Antibody Fv design against a Nocardia DUF397 domain-containing protein

Target sequence: MAVYDVPASNGKKRENRFAFRHSGKVYSIPKTPYLSGKASKFIKDNQEDTSHANLTRGIIEIECPTAADAVWEMDDEQIVNIAEAWFEASGFSAGESEGSSDS

Starting Fv, numbered sequentially along each chain: VH: QVQLQESGPGLVKPSETLSLTCTVSGFLDLFDAFSWIRQPPGKGLEWIGYISLNGKTRFHSPLKSRVTISVDTSKNQFSLKLSSVTAADTAVYYCAKSGWIFLRNRYGSRGFDYWGQGTLVTVSS VL: DIQMTQSPSSLSASVGDRVTITCRASENIYDNLAWYQQKQGKAPKLLLYAADNLEDGVPSRFSGSGSGTDYTLTISSLQPEDFATYFCQHGDFRGFTFGQGTKLEIK

Predicted complex (target, then binder):
């Protein structure tokens, strides 16, 4: 039986990750365009009914399970600051392939 | 629910600074964007800029050099200052709130779901 | 800066008509588009967000469609209270842009 080997995600490349430090330890998650299917499903299921701090904690926990204790030790302001830095690092650049051919 | 109310002078002299305050009540998410939006009489809507409760700001590029937006989190207030006004700055000024959502793995606006009533500011001698 | 172009700038229609308003973005906006209704003398009211999600309390005759750069607001059967100005709007953390508006008038 032939098995198709799924290529590694572009979200695993270092340039497509966002890193942060808490209590001496470094954690990383994919930049937002490279979120996993589990994170995308979590967002779809929760984003209308959950504060952005708690949504962010859930996303980080899915993408970086070793950060679970850290995100629940941090207060909402710390988490929002991480989310804003994450969004800025994930910024939209000209020439991304999604929809760029519409014109 | 969230309520917004603009306050400030309705008349400002040319070359002076237009100054408005928006008071926010109700449940607040620290990440929400609080915008100033204006509408000259009979014209369309123009976004001026936003601030988040953690102090992050963004501005409409043509206005950026004249605009300051700030927040006082102890009072749940944010303010607009627009310097060097002319008659072209006469408009109804709104404050409005938007949240954020992920769509297609991009973070974008949920839309302005809460608006103040608006306040007319006239720039006249 | 992202630019939003609405079409048409005005239209006349009768009660019961199906009306369509379009909005074109200068680049892919990934469905981050909202539609607003504004009656004279009032603040705008959010109708749809995320291109096709109906805001709570908005009648189901309003619907949205589109993707990429091209988006459409449809009113399936126009009612007397629908005569207003309509705006599309894109926004992300970099800022917000409104279309120039479409005035919908009674024929």

All structures and effects on binding described here came from computational prediction, not from experiment.

Trial 1. VL F93R replaced a CDR-L3 phenylalanine that lay against target Phe87 and Gly91. Predicted binding was about unchanged, and the starting design remained the incumbent. Arg93 kept only the Phe87 contact, the pose shifted, and VH Asn54 and Asn105 lost hydrogen bonds to the target. The ring seemed dispensable in this setting.

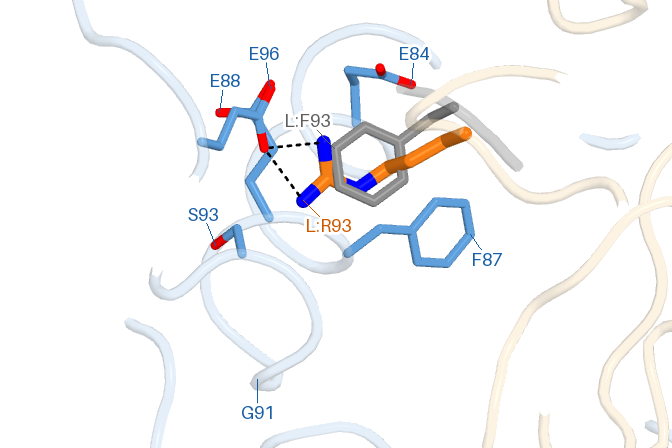
VL F93R near target Phe87 and Gly91, with the old side chain gray, the new one orange and target residues blue. Here and below, any dashes link polar atoms that lie close in one sampled model; a bond that most other predictions lack is treated as absent in the text.

Trial 2. VH G108L added a side chain at a CDR-H3 position with no steady target contact. The result was a predicted loss. The variant could not be placed confidently on the target, so no contacts explained it.

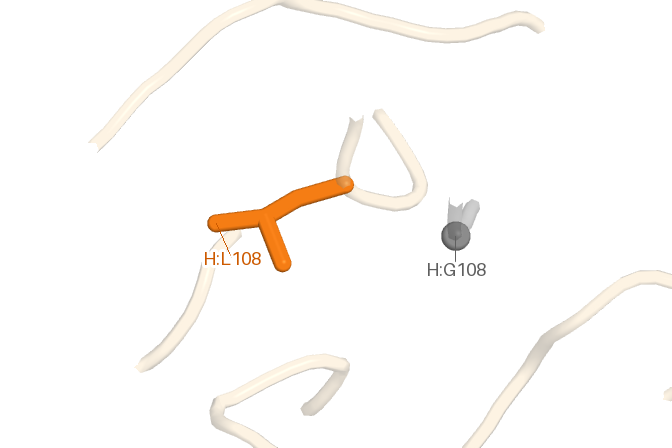
VH G108L laid onto the earlier design's pose, with no target residue close enough to draw.

Trial 3. VH I101H + VH N105S + VL Y30N changed three residues. Ile101 had rested on target Gln47, Asn105 had touched target Pro33 and hydrogen-bonded to Ser40, and Tyr30 had grazed target Glu96 and Glu98. The set was predicted to weaken binding. No reliable pose emerged, and no one mutation could be blamed.

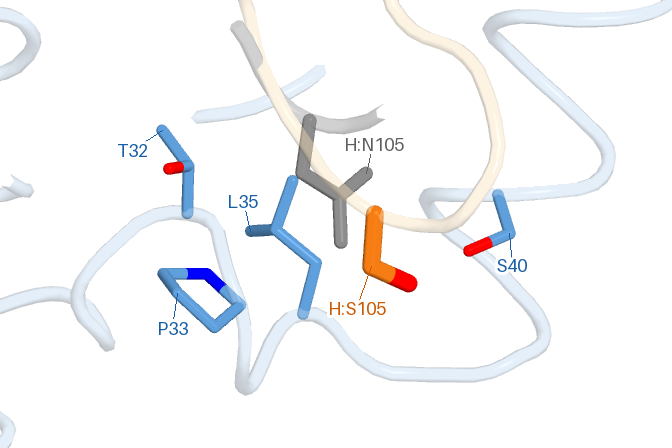
VH N105S near target Pro33, Leu35 and Ser40.

Trial 4. VH L30Y enlarged a CDR-H1 residue that sat against target Glu77 and Val80. It brought neither a predicted gain nor a loss, and the incumbent stayed. In a shifted pose, Tyr30 touched only Val80, suggesting that extra bulk had little to offer on this helix.

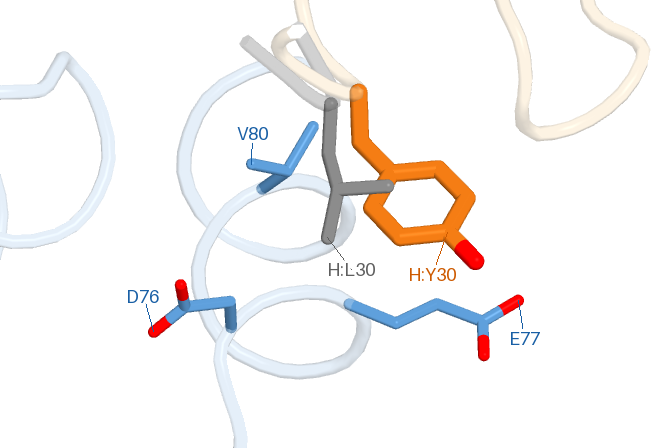
VH L30Y beside target Asp76, Glu77 and Val80.

Trial 5. VH D29S shortened a CDR-H1 aspartate that lay against target His52 and hydrogen-bonded to both its side chain and its backbone. A predicted loss followed. The complex was too uncertain to read, but serine probably lacked the reach and the paired oxygens with which aspartate held His52.

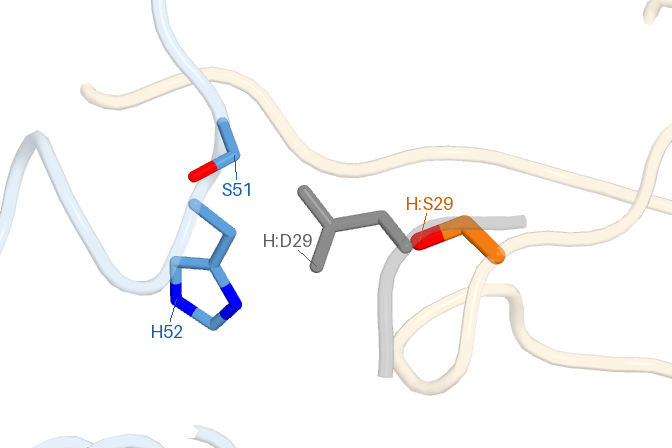
VH D29S beside target Ser51 and His52.

Trial 6. VH L30S + VH A33R + VH G108L altered CDR-H1 and CDR-H3. Leu30 had contacted target Glu77 and Val80, while Ala33 and Gly108 had no steady partners. The combination was predicted to strengthen binding and became the incumbent. Ser30 hydrogen-bonded to target Asp76, Arg33 formed a salt bridge with target Glu84, and Leu108 made no steady contact. As the pose shifted, VH Lys56 also paired with Glu84, while VH Asn54 gave up its hydrogen bond there and moved against target Glu77. VH Phe31 gained target Ala53, and VH Tyr107 lost a hydrogen bond to target His52. A hydroxyl and a positive charge plausibly suited this acidic helix, although no mutation could be credited alone. G108L, a predicted loss by itself, was carried forward with the others.

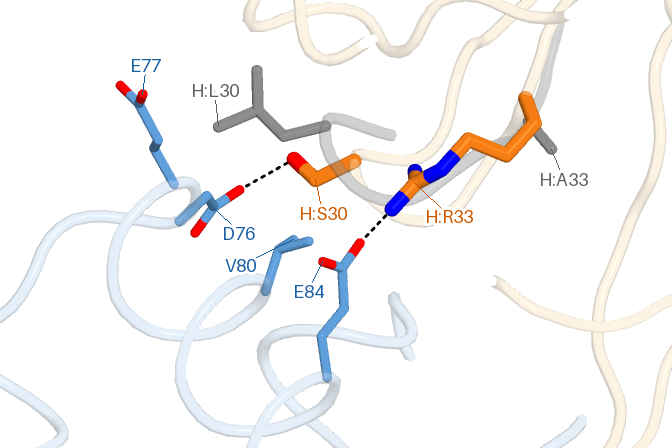
VH L30S + VH A33R beside target Asp76, Glu77, Val80 and Glu84.

Trial 7. VL F93R was tried on the new incumbent, where Phe93 lay against target Glu84 and Phe87. This time it was a predicted loss. Arg93 touched the same two residues without forming a salt bridge, and VH Phe102 gained a contact with target Trp86. The contacts did not explain the loss, and the contrast with trial 1 suggested that the ring's value depended on the surrounding design.

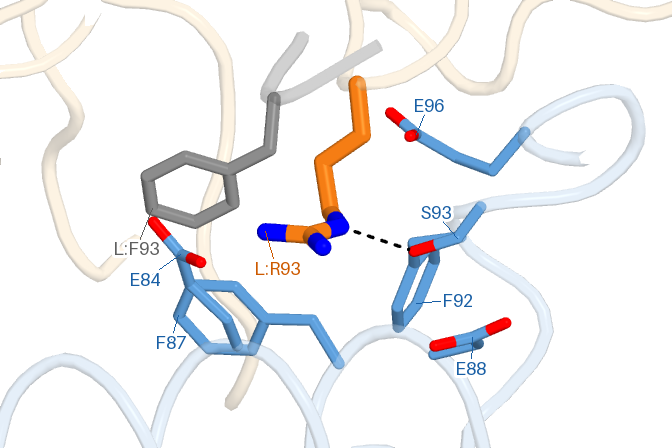
VL F93R beside target Glu84, Phe87 and Glu88.

Trial 8. In VH T57Y + VH Y107T + VL F93M, the best-connected residue replaced was Tyr107, which had lain against target His52, Leu55 and Phe87 and hydrogen-bonded to Thr56 and the His52 backbone. Thr57 had skimmed target Ser100 to Asp102, and Phe93 had contacted target Glu84 and Phe87. The predicted loss was large. Thr107 kept only Phe87, Met93 only brushed its former partners, and Tyr57 had no steady contact. The pose shifted, and VH Ser30 and Phe31 lost contacts. Removing two rings from around Phe87 was a plausible cause, though the effects could not be separated.

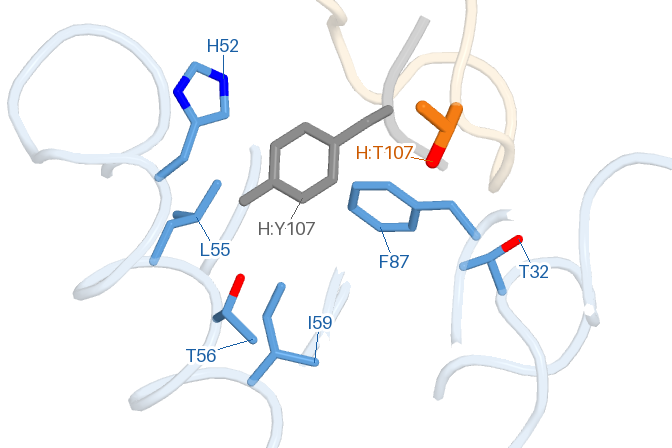
VH Y107T among target His52, Leu55, Thr56 and Phe87.

Trial 9. VH G99R + VL Y30D + VL E55R changed the charge at three positions. Only Tyr30 had a steady target contact, with Phe92. Together they were predicted to weaken binding greatly. With no dependable pose, it was unclear whether the missing ring, the new charges or an altered CDR-H3 shape was responsible.

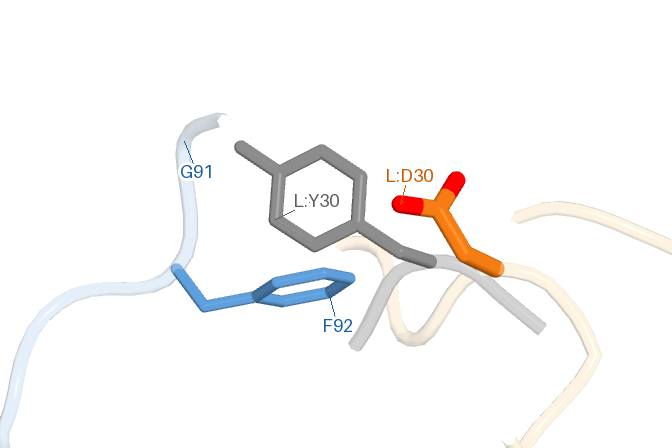
VL Y30D near target Gly91 and Phe92.

Trial 10. VH F102W enlarged the CDR-H3 ring that sat among target Leu35, Ile43 and Ile59, while its backbone hydrogen-bonded to target Gln47. This gave a predicted gain and a new incumbent. Trp102 kept those interactions and also packed against target Thr32, Gln47, Trp86 and Phe87. The pose shifted, and VH Tyr107 regained its hydrogen bond to target His52, while VH Asp29, Ser30 and Trp100 each lost a hydrogen bond. The larger indole probably filled this hydrophobic pocket well enough to outweigh those losses.

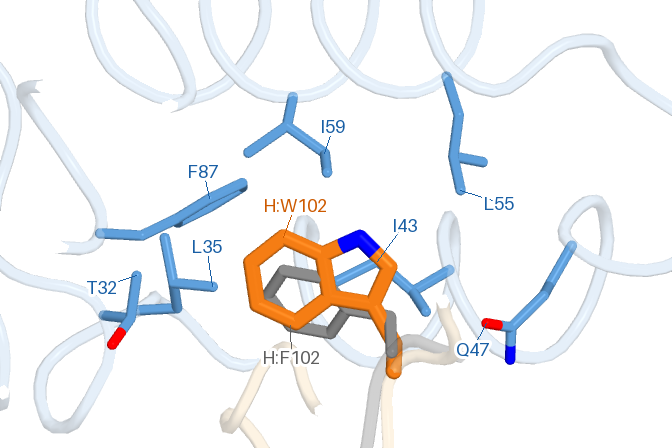
VH F102W among target Thr32, Leu35, Ile43, Gln47, Ile59 and Phe87.

Trial 11. VH W102N put a small polar residue in place of the tryptophan that spanned the target pocket from Leu35 and Ile43 to Trp86 and Phe87. A large predicted loss resulted. The binder no longer settled into a trustworthy pose, as might be expected if asparagine left a key nonpolar pocket unfilled.

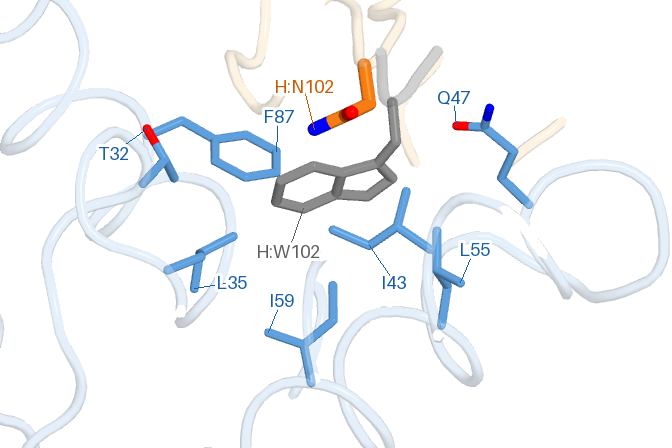
VH W102N among target Leu35, Ile43, Ile59 and Phe87.

Trial 12. VL Y30F removed the hydroxyl from a CDR-L1 tyrosine that contacted target Gly91 and Phe92 and hydrogen-bonded to the Gly91 backbone. Predicted binding held about level, so the incumbent was kept. Phe30 preserved the packing without the hydrogen bond, and VH Lys56 gained one to target Asn81. The hydroxyl apparently contributed little.

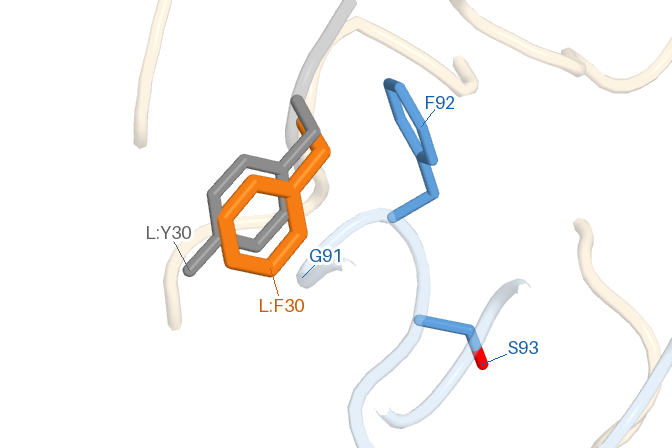
VL Y30F beside target Gly91, Phe92 and Ser93.

Trial 13. VH I101F introduced a ring at a CDR-H3 position that only brushed target Gln47 and His52. It was predicted to strengthen binding, and the variant took over as incumbent. Phe101 touched the same residues just as lightly, the pose shifted, and VH Trp102 stopped packing against Gln47. The contacts did not account for the gain, which may have come from how the loop was seated.

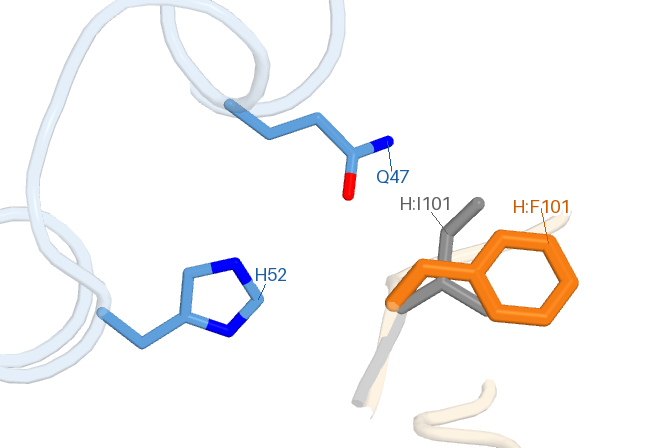
VH I101F near target Gln47 and His52.

Trial 14. VH Y107N replaced the tyrosine that lay against target His52 and Phe87 and hydrogen-bonded to His52. The outcome was a predicted loss. Asn107 kept the hydrogen bond and the Phe87 contact but no longer packed on His52, while VH Phe31 picked up target Ile79. This suggested that the ring's packing mattered and that a hydrogen bond alone could not replace it.

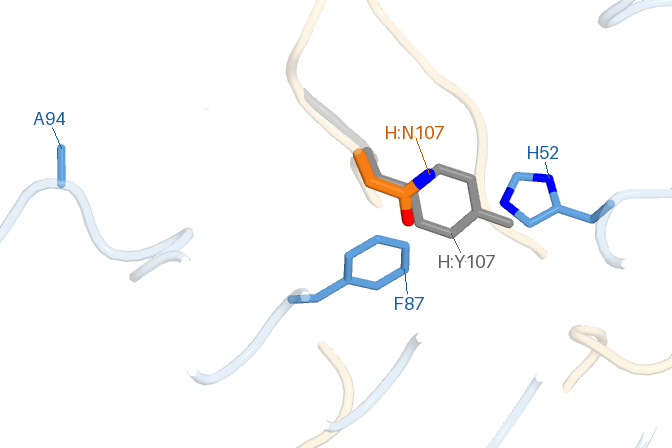
VH Y107N near target His52 and Phe87.

Trial 15. VH R104S + VH Y107E + VL Y30D made the binder more negative. Arg104 had grazed target Asp102, Tyr30 had grazed target Ser97, and Tyr107 had engaged target His52 and Phe87. The three were predicted to weaken binding sharply. In a shifted pose, Glu107 kept only Phe87, Ser104 skimmed target Ser40 and Ile43, and Asp30 had no steady contact. The lost grip on His52 fitted trials 8 and 14, but negative charge near an acidic target could also have contributed.

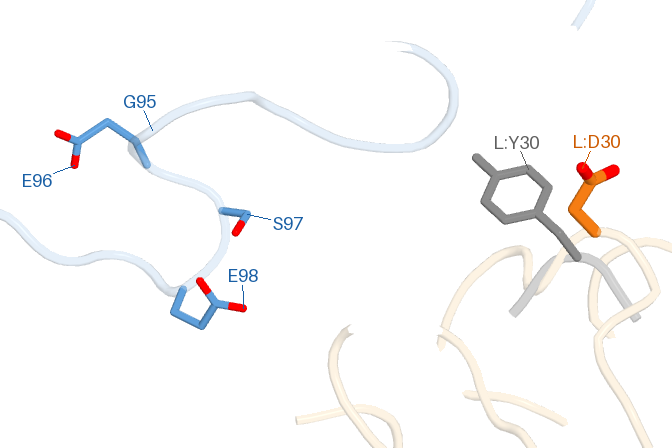
VL Y30D near target Gly95, Glu96, Ser97 and Glu98.

Trial 16. VL R94V replaced a CDR-L3 arginine in faint contact with target Phe92, Ser93 and Glu96. There was no clear predicted change, and the incumbent stood. The pose shifted and Val94 just reached target Ala94, consistent with a peripheral position.

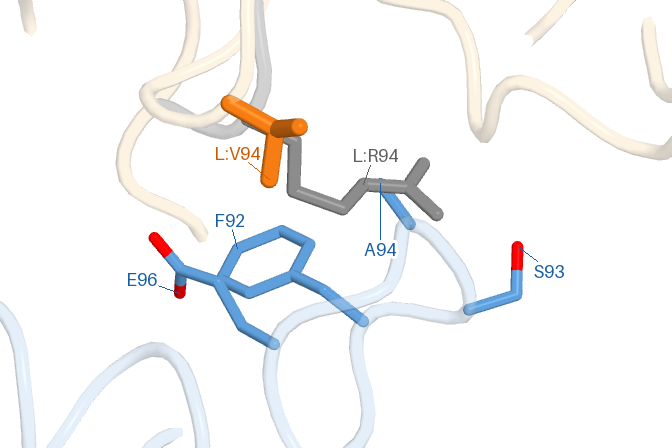
VL R94V near target Phe92, Ser93, Ala94 and Glu96.

The best design came from trial 13 and carried VH L30S + A33R + I101F + F102W + G108L, with VL unchanged. It showed a large predicted gain over the start and a confidently modelled interface, in which VH Ser30 again hydrogen-bonded to target Asp76.

Final sequence: VH: QVQLQESGPGLVKPSETLSLTCTVSGFLDSFDRFSWIRQPPGKGLEWIGYISLNGKTRFHSPLKSRVTISVDTSKNQFSLKLSSVTAADTAVYYCAKSGWFWLRNRYLSRGFDYWGQGTLVTVSS VL: DIQMTQSPSSLSASVGDRVTITCRASENIYDNLAWYQQKQGKAPKLLLYAADNLEDGVPSRFSGSGSGTDYTLTISSLQPEDFATYFCQHGDFRGFTFGQGTKLEIK

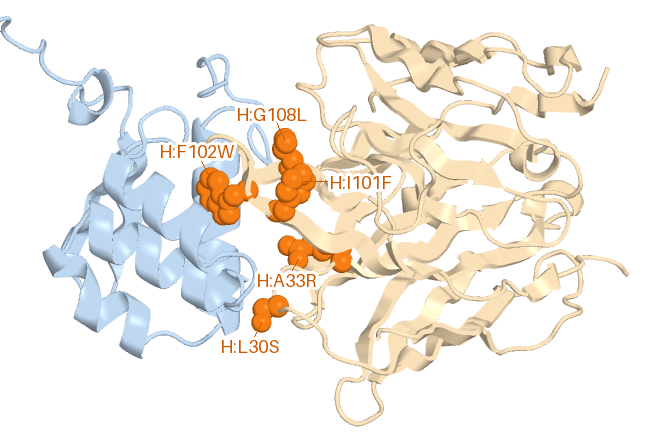
The final complex, with the target pale blue, the binder pale orange and side chains that differ from the start as orange spheres.

The predictions favored, above all, a large aromatic residue at VH 102, with tryptophan the best tried, in the target pocket lined by Thr32, Leu35, Ile43, Ile59, Trp86 and Phe87. Around target His52, they favored aspartate at VH 29 for hydrogen bonding and tyrosine at VH 107 for packing that extended to Phe87. Phenylalanine was preferred over isoleucine at VH 101 and, in the later setting, over arginine at VL 93. VH Phe31 and Asn105 also lined the interface but were never tested alone.

Along the acidic target helix, the favored arrangement had VH Ser30 at Asp76 and VH Arg33 and Lys56 at Glu84, though Ser30 and Arg33 were tested only together, alongside Leu108. VL 30 tolerated phenylalanine, and VL 94 tolerated valine. The predictions argued against shortening VH Asp29, against smaller polar residues at VH 102 or 107, and, less directly, against combinations that put asparagine or aspartate at VL 30.